The target was an EscE/YscE/SsaE family type III secretion system needle protein co-chaperone from Endozoicomonas.

Target sequence: MKDQNTDNEKIHLSDLEDRLILDTQGELREEVLKELVEEAFRLKTARDKGLSPDEFETNDRMITALMAAAEVVDKTWNTHHKKH

Starting nanobody, numbered sequentially along the chain: QVQLVESGGGSVQAGGSLRLSCAASGNTSSIYLMGWFRQAPGKEREGVAALFTSSGNTYYADSVKGRFTVSLDNAKNTVYLQMNSLKPEDTALYYCAAAGLFNAVKFPHPNSEFYWGQGTQVTVSA

The predicted pose of the binder on its target:
């Protein structure tokens, strides 16, 4: 028996990349980047107000991850649309 | 290119108010954060207040919370800083700054990749 439902349920691990490829005007890119960067900023300002050592480490990892994701989104979009 | 032009600085007595303005022109679609820094004599330039241009989310340094309000007129690409209950400690050269997306997280720390105005003096006398 085929596992066609399982294959269909694997969809969209790369869904954002597929949408970025279709995003010729950059509207999706801009929206995703704003959300990621503003969340990183919010976490940074919470960190500056004081956190426990465990919260500080977790917060730093989250900030780093959000900014790295933003760079990946931007690079992915530029690769397919060749801006610059 | 983005150009920033500040206005509204001046001298007031402690307890007074001033409103600073900063108009952005040029490639303003690249701006994601607009805000204000200040530099008192002998001190480092510090971020005072800012907002994200799309979401409207704001930041204030603890030293000015409740006294200063940052706002944006999107139609004019102009950010304002309403400064109330001014203290002599607020005396400084105030700079408008604007940041692109990836640089916005560096606020409130000064960064050479921000767009900068030339500054406007605010003097608060006792």
């Amino acid at each position: 028996m085929k596992d066609q439902n399982t294959d269909n349920e694997k969809i969209h691990l790369s869904d954002l990349e597929d949408r970025l490829i279709l995003d010729t005007q950059g509207e999706l890119r801009e929206e995703v980047l704003k959300e990621l960067v503003e969340e990183a900023f919010r976490l940074k300002t919470a960190r500056d107000k004081g956190l426990s050592p465990d919260e500080f480490e977790t917060n730093d990892r989250m900030i780093t991850a959000l900014m790295a994701a933003a760079e990946v989104v931007d690079k992915t979009w530029n690769t397919h649309h060749k801006k610059h | 290119q983005v150009q920033l032009v500040e206005s509204g600085g001046g001298s007031v007595q402690a307890g007074g108010s001033l409103r600073l303005s900063c108009a952005a022109s040029g490639n303003t679609s690249s701006i994601y954060l607009m805000g204000w820094f200040r530099q008192a004599p002998g001190k480092e330039r510090e971020g005072v207040a800012a907002l994200f241009t799309s979401s409207g989310n704001t930041y204030y340094a603890d030293s000015v919370k409740g006294r200063f309000t940052v706002s944006l007129d999107n139609a004019k690409n102009t950010v304002y800083l309403q400064m109330n209950s001014l203290k002599p400690e607020d005396t400084a050269l105030y700079y408008c700054a604007a940041a692109g997306l990836f640089n916005a997280v560096k606020f409130p720390h000064p960064n050479s990749e921000f767009y900068w105005g030339q500054g406007t003096q605010v003097t608060v006398s006792a």

All structures and outcomes described here were computed, and no affinity was measured.

The first trial made the substitution F52T in CDR2, where the binder's Phe52 lay against target Glu38 and Phe41. The modelled interface deteriorated. Thr52 kept both neighbours and hydrogen-bonded to Glu38, and binder Lys65 gained a salt bridge to target Asp48. However, binder Ser54 lost its hydrogen bond to target Lys34 and binder Val105 left Phe41, losses that may have outweighed the gains. The starting design remained the baseline.

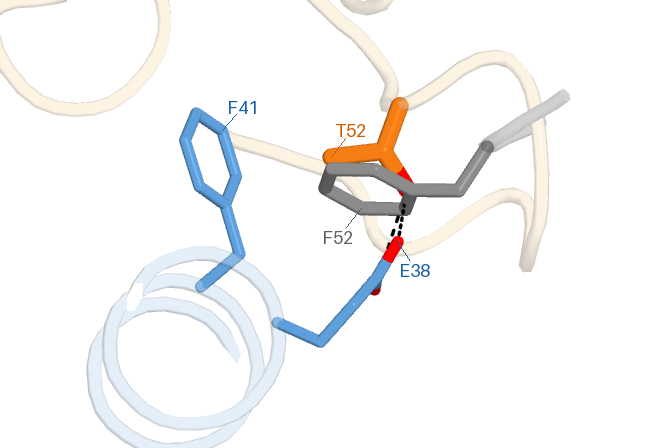
F52T beside target Glu38 and Phe41, with the old side chain in gray, the new one in orange and target residues in blue. Dashes in these pictures mark polar contacts in a single prediction; only those that persist from model to model count as bonds in the text.

F107W/P108Y altered CDR3, where Phe107 rested on target Phe41 and made a backbone hydrogen bond to target Lys44, which Pro108 only grazed. The pair was predicted to strengthen binding and became the baseline. Trp107 stayed on Phe41, while Tyr108 lay against target Lys44 and Thr45 and hydrogen-bonded to the latter. The backbone bond to Lys44 now came from binder Val105. Larger aromatic side chains probably covered this helical surface more fully, although their separate contributions were unresolved.

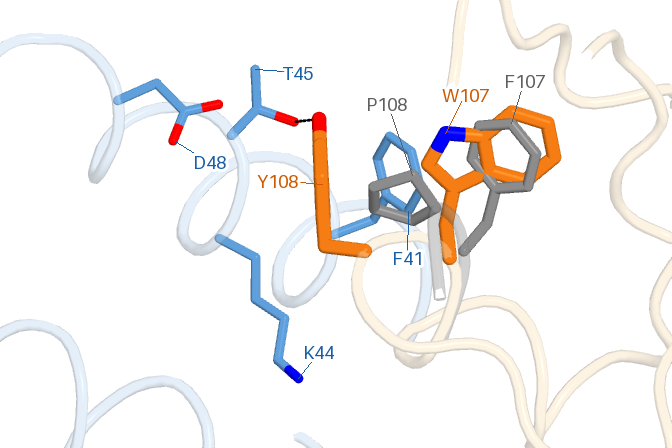
F107W/P108Y with target Phe41, Lys44, Thr45 and Asp48.

L101F/F102L exchanged two neighbouring CDR3 residues. Leu101 had contacted target Leu33 and Val37, and Phe102 target Leu33, Ala70, Glu71 and Asp74. The variant ranked worse and was discarded. Phe101 reached no new partners, Leu102 touched only target Met67, and binder Tyr108 lost its packing against target Lys44. Leaving the patch around Asp74 may have contributed.

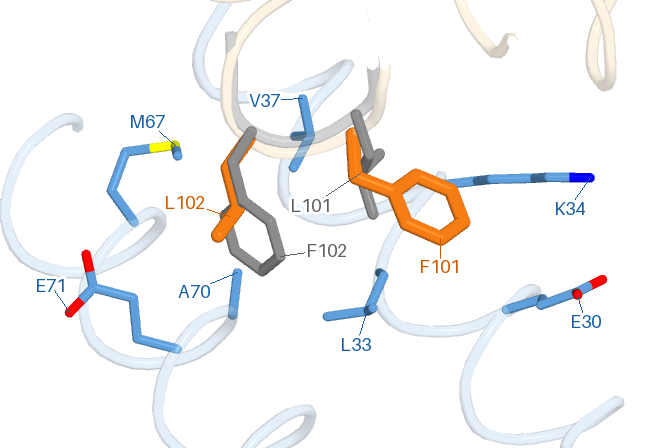
L101F/F102L among target residues including Leu33, Val37, Met67 and Ala70.

Y59H/L101K replaced CDR2 Tyr59, which hydrogen-bonded to target Glu38 and leaned on Phe41, together with Leu101, which sat on target Leu33 and Val37. This was predicted to be strongly deleterious, and no reliable binding mode emerged. A charged lysine would plausibly suit those aliphatic neighbours poorly, but the smaller ring at position 59 could also have been responsible.

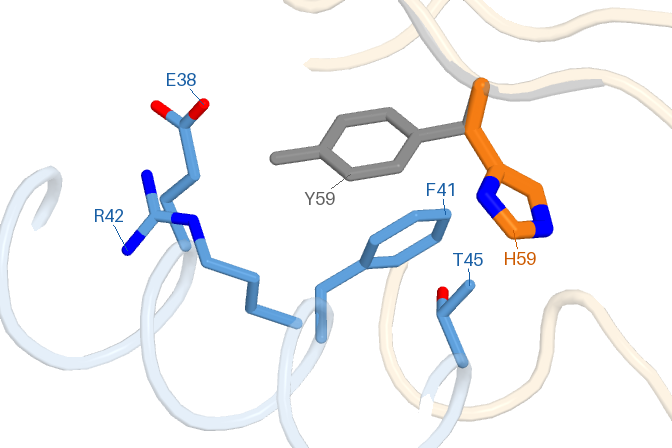
Y59H near target Glu38 and Phe41, with the variant superimposed on the earlier design's pose.

G100P/F102N/K106R changed CDR3 at Gly100 and Lys106, neither in stable contact with the target, and at Phe102, which spanned target Leu33, Ala70, Glu71 and Asp74. The variant was predicted to bind more tightly and replaced the baseline. Asn102 hydrogen-bonded to Asp74, while Arg106 lay along target Met67 and formed a salt bridge with Glu71. Pro100 made no lasting contact but may have stiffened the loop. Binder Tyr32 and Ser55 lost hydrogen bonds to target Glu30 and Glu38, respectively. Polar partners for Glu71 and Asp74 plausibly compensated, though no single substitution could be credited.

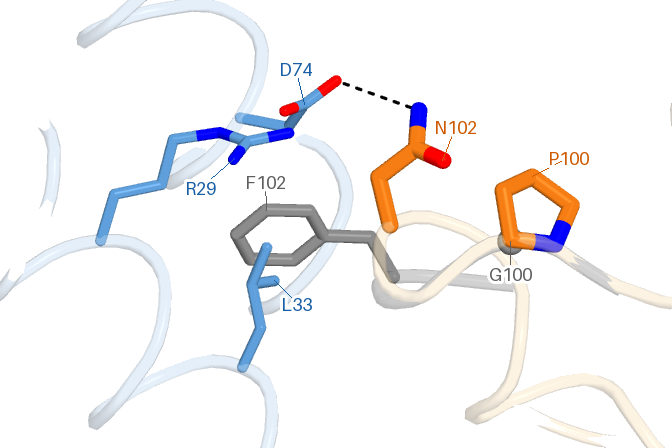
G100P and F102N with target Arg29, Leu33 and Asp74, the old binder superimposed on the new pose.

F52V shortened the CDR2 residue that by then rested on target Val37 and Phe41. The modelled interface improved, and the substitution was carried forward. Val52 had no persistent target contact, and the only new packing was between framework Asp62 and target Asp48, a like-charged pair. The contacts therefore did not explain the gain. Threonine, of similar size, had ranked worse here with a different CDR3, so either polarity or context may have mattered.

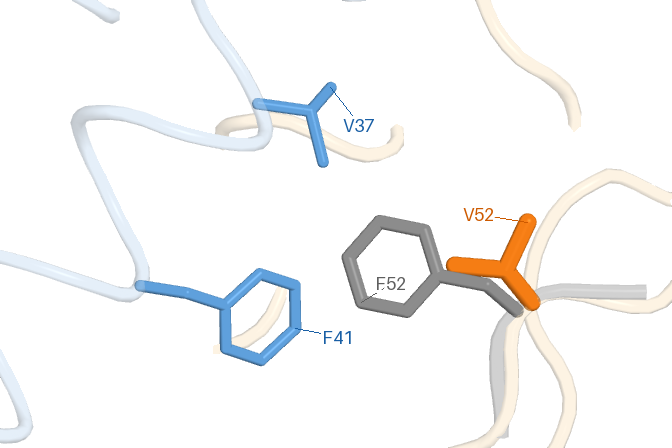
F52V beside target Val37 and Phe41.

N102R/V105I/R106Y replaced the binder's partners for target Asp74 (Asn102) and for Met67 and Glu71 (Arg106). It also enlarged Val105, which nestled among target Leu36, Val37, Leu66, Met67 and Ala70. The combination was predicted to weaken binding greatly. Ile105 kept the same neighbours, but Arg102 scarcely reached Asp74 despite its complementary charge, and Tyr106 offered Glu71 a hydrogen bond in place of the salt bridge. Poorer pairing with these acids was a likely cause, although crowding by isoleucine remained possible.

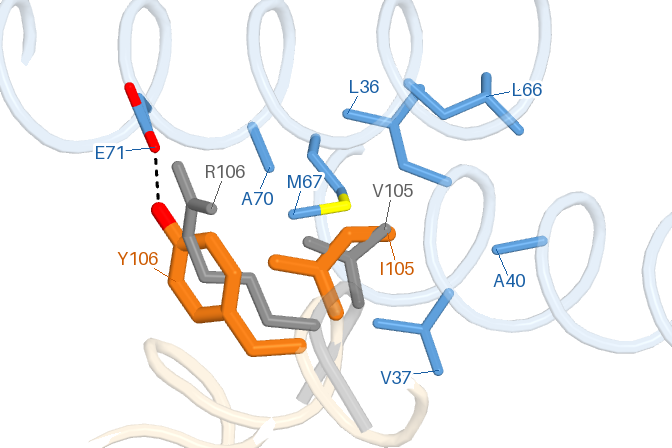
V105I and R106Y with target residues including Leu36, Val37, Leu66, Met67 and Glu71.

In Y32N/L101M/Y108W, the outgoing residues were CDR1 Tyr32, on target Lys34 and Val37; Leu101, on target Glu30, Leu33 and Lys34; and Tyr108, on target Phe41 and Lys44. The variant ranked far below the baseline and could not be placed on the target with confidence. Removing an aromatic ring at one site while enlarging another may have spoiled the fit, but there were no dependable contacts to test this.

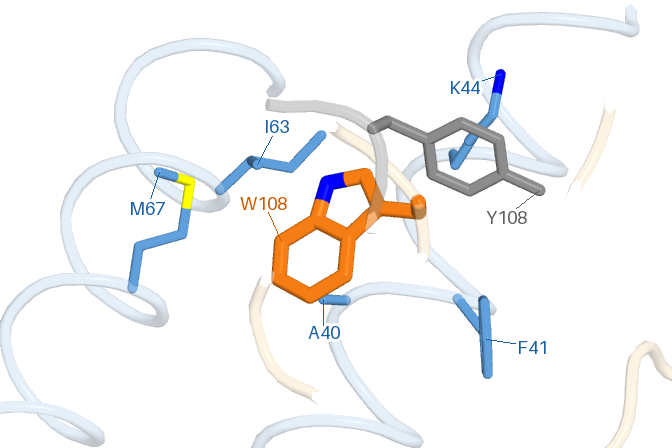
Y108W near target Phe41, Lys44, Ile63 and Met67.

N102R/Y108Q substituted Asn102, the hydrogen-bonding partner of target Asp74, and Tyr108, whose ring met target Phe41 and Lys44. Binding was predicted to be much weaker, and the orientation of the nanobody was uncertain. Glutamine would offer Phe41 less nonpolar surface, and arginine may have been too long to stand in for asparagine.

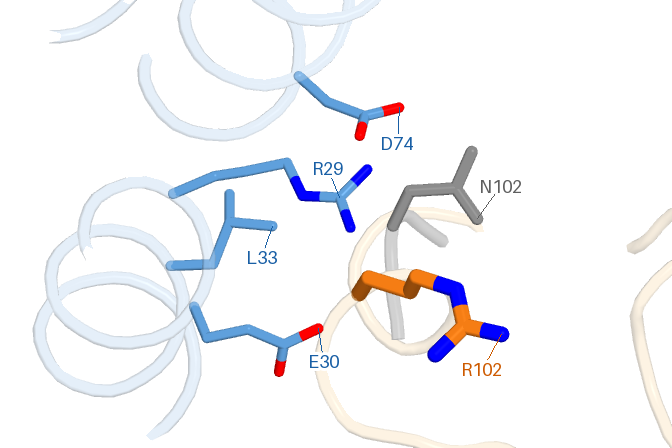
N102R with target Arg29, Glu30, Leu33 and Asp74.

Y32F/Y108F removed the hydroxyl groups from the binder tyrosines lying on target Lys34 and Val37 (Tyr32) and on target Phe41 and Lys44 (Tyr108). The modelled interface deteriorated sharply. Both rings nevertheless kept their neighbours, with Phe32 adding target Glu38 and Phe108 adding target Ile63 and Met67. Neither tyrosine had been hydrogen-bonded to the target in the baseline, so the contacts left this result unexplained. More extensive packing was evidently no guarantee of a better rank.

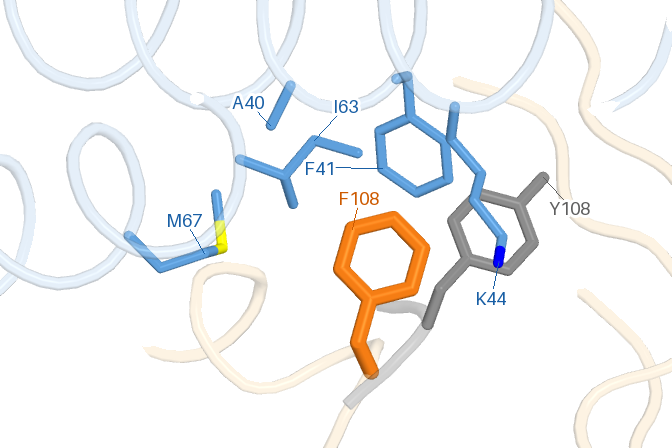
Y108F among target Ala40, Phe41, Lys44, Ile63 and Met67.

Y32D/R106H put an acid in place of the CDR1 ring on target Lys34 and Val37, and a histidine in place of the arginine on target Met67 and Glu71. The pair was predicted to be highly deleterious and yielded no credible complex. Aspartate would cover Val37 poorly, while histidine, shorter and mostly uncharged, would be unlikely to preserve the salt bridge.

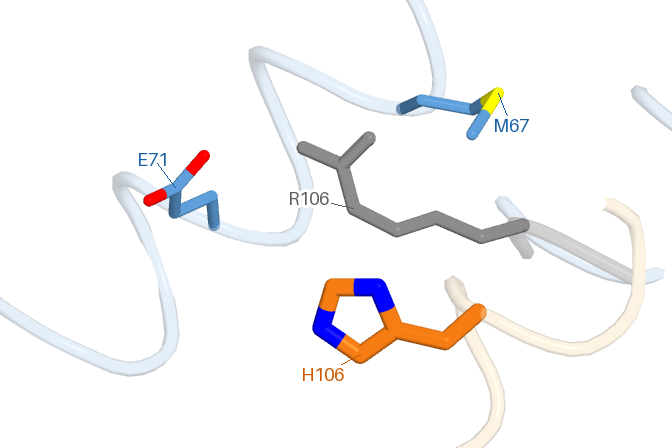
R106H beside target Met67 and Glu71.

L33P/L101S/R106S involved the binder's Leu33, which touched target Phe41 from CDR1; Leu101, against target Glu30, Leu33 and Lys34; and Arg106, against target Met67 and Glu71. This variant was predicted to bind far more weakly, with no well-defined pose. The serines would remove both packing surface and a positive charge, and proline might distort the backbone at the end of CDR1.

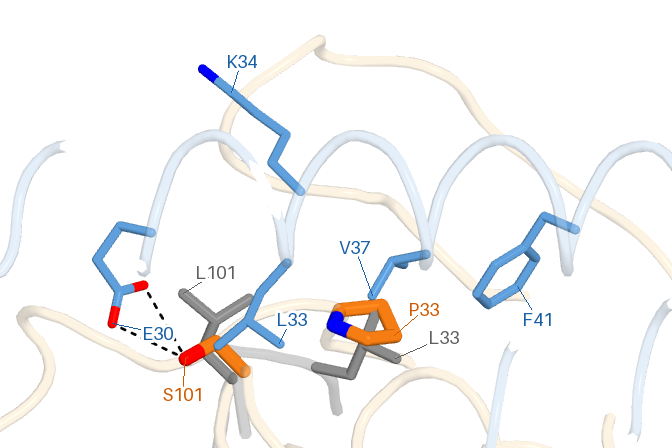
L33P and L101S with target Glu30, Leu33, Lys34, Val37 and Phe41.

A50W/Y59M changed two CDR2 residues that both bordered target Phe41. The design ranked much worse. Met59 kept Phe41 and reached target Lys44, and binder Val52 gained contact with Phe41. Trp50, however, had no sustained target contact, and binder Val105 lost target Leu36. Tryptophan may have been too bulky for the alanine site, shifting the surrounding packing, though the loss of the tyrosine ring could also have mattered.

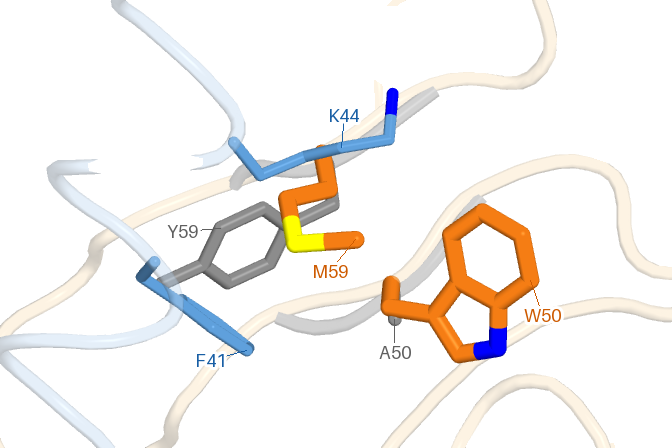
A50W/Y59M near target Phe41 and Lys44, the old binder superimposed on the new pose.

R106Y, tried alone, replaced the arginine that ran along target Met67 and paired with Glu71. It was predicted to weaken binding. Tyr106 still lay on Met67 and hydrogen-bonded to its backbone, but the salt bridge disappeared and binder Val105 slipped from target Leu36. This suggested that the charge of Arg106 mattered beyond its packing. The decline was smaller than for N102R/V105I/R106Y, implying an added cost from one or both of the other substitutions in that trial.

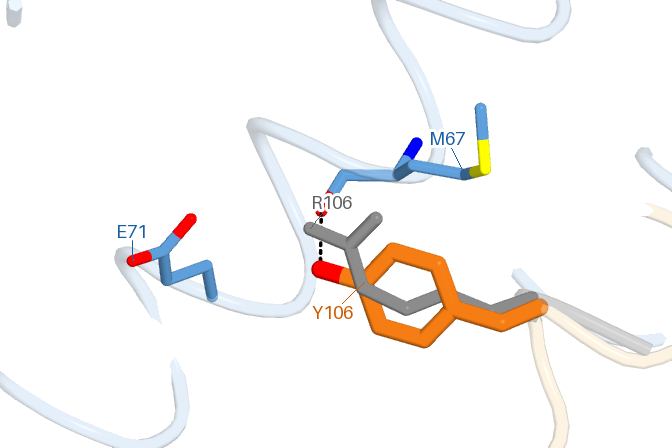
R106Y with target Met67 and Glu71.

A50I/V105T enlarged Ala50, next to target Phe41, and introduced a hydroxyl at Val105, within the cluster of target Leu36, Val37, Leu66, Met67 and Ala70. The modelled interface deteriorated substantially. Ile50 still touched Phe41, whereas Thr105 lost both leucines. Threonine resembles valine in shape, so its polarity probably suited this hydrophobic site poorly, although extra bulk at position 50 may have shared the blame.

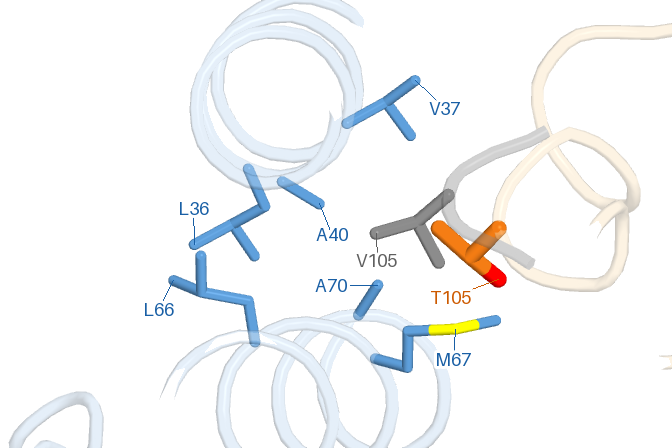
V105T among target Leu36, Val37, Ala40, Leu66, Met67 and Ala70.

L101V/A104L shortened Leu101, which contacted target Glu30, Leu33 and Lys34, and lengthened Ala104, which sat against target Val37. The pair was predicted to weaken binding severely, and the resulting pose was unreliable. Valine may have lacked the necessary reach, or leucine may have found too little room beside Val37.

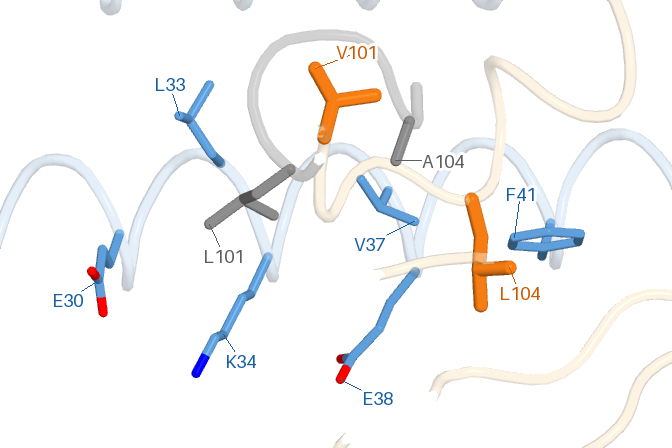
L101V/A104L near target Glu30, Leu33, Lys34 and Val37, with the variant superimposed on the earlier design's pose.

The best design overall was the baseline established by F52V, carrying F52V/G100P/F102N/K106R/F107W/P108Y. It ranked far better than the starting nanobody, and its interface was predicted with confidence.

Final sequence: QVQLVESGGGSVQAGGSLRLSCAASGNTSSIYLMGWFRQAPGKEREGVAALVTSSGNTYYADSVKGRFTVSLDNAKNTVYLQMNSLKPEDTALYYCAAAPLNNAVRWYHPNSEFYWGQGTQVTVSA

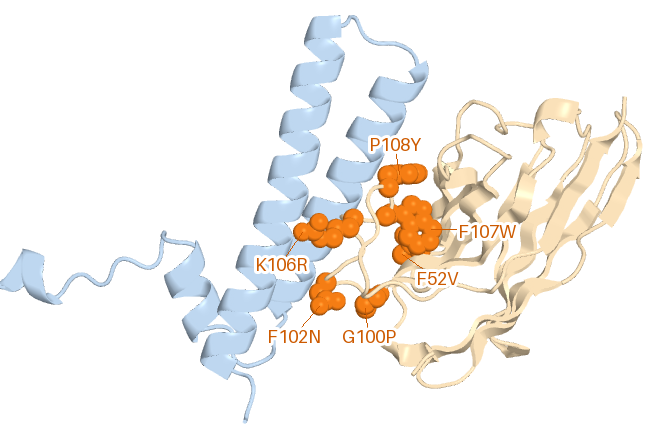
The final complex, with the target in pale blue, the binder in pale orange and side chains that differ from the start as orange spheres.

Against this helical surface, the predictions favored a closely fitted nonpolar centre with polar partners at its acidic edge, supplied mainly by CDR3. Binder Val105 suited the patch of target Leu36, Val37, Leu66, Met67 and Ala70. Target Phe41 was surrounded by the binder's aromatic Tyr59, Trp107 and Tyr108, together with Leu33 and the small Ala50. Binder Tyr32, Leu101 and Ala104 covered the stretch from target Glu30 to Val37. At the edge, the preferred partners were a long, positive Arg106 for target Glu71 and a short, hydrogen-bonding Asn102 for target Asp74. Valine at 52 and proline at 100 belonged to the preferred design without steadily touching the target.

The predictions disfavored tyrosine in place of Arg106 and, in combination with other changes, extra bulk at 50 or 104, threonine or isoleucine at 105, arginine at 102, and every replacement tried for Tyr32, Tyr59, Leu101 or Tyr108. Because those substitutions were not tested singly, the preferences at individual positions remained tentative. Overall, the predictions favored matching the size and charge of each side chain to its site over simply adding contacts.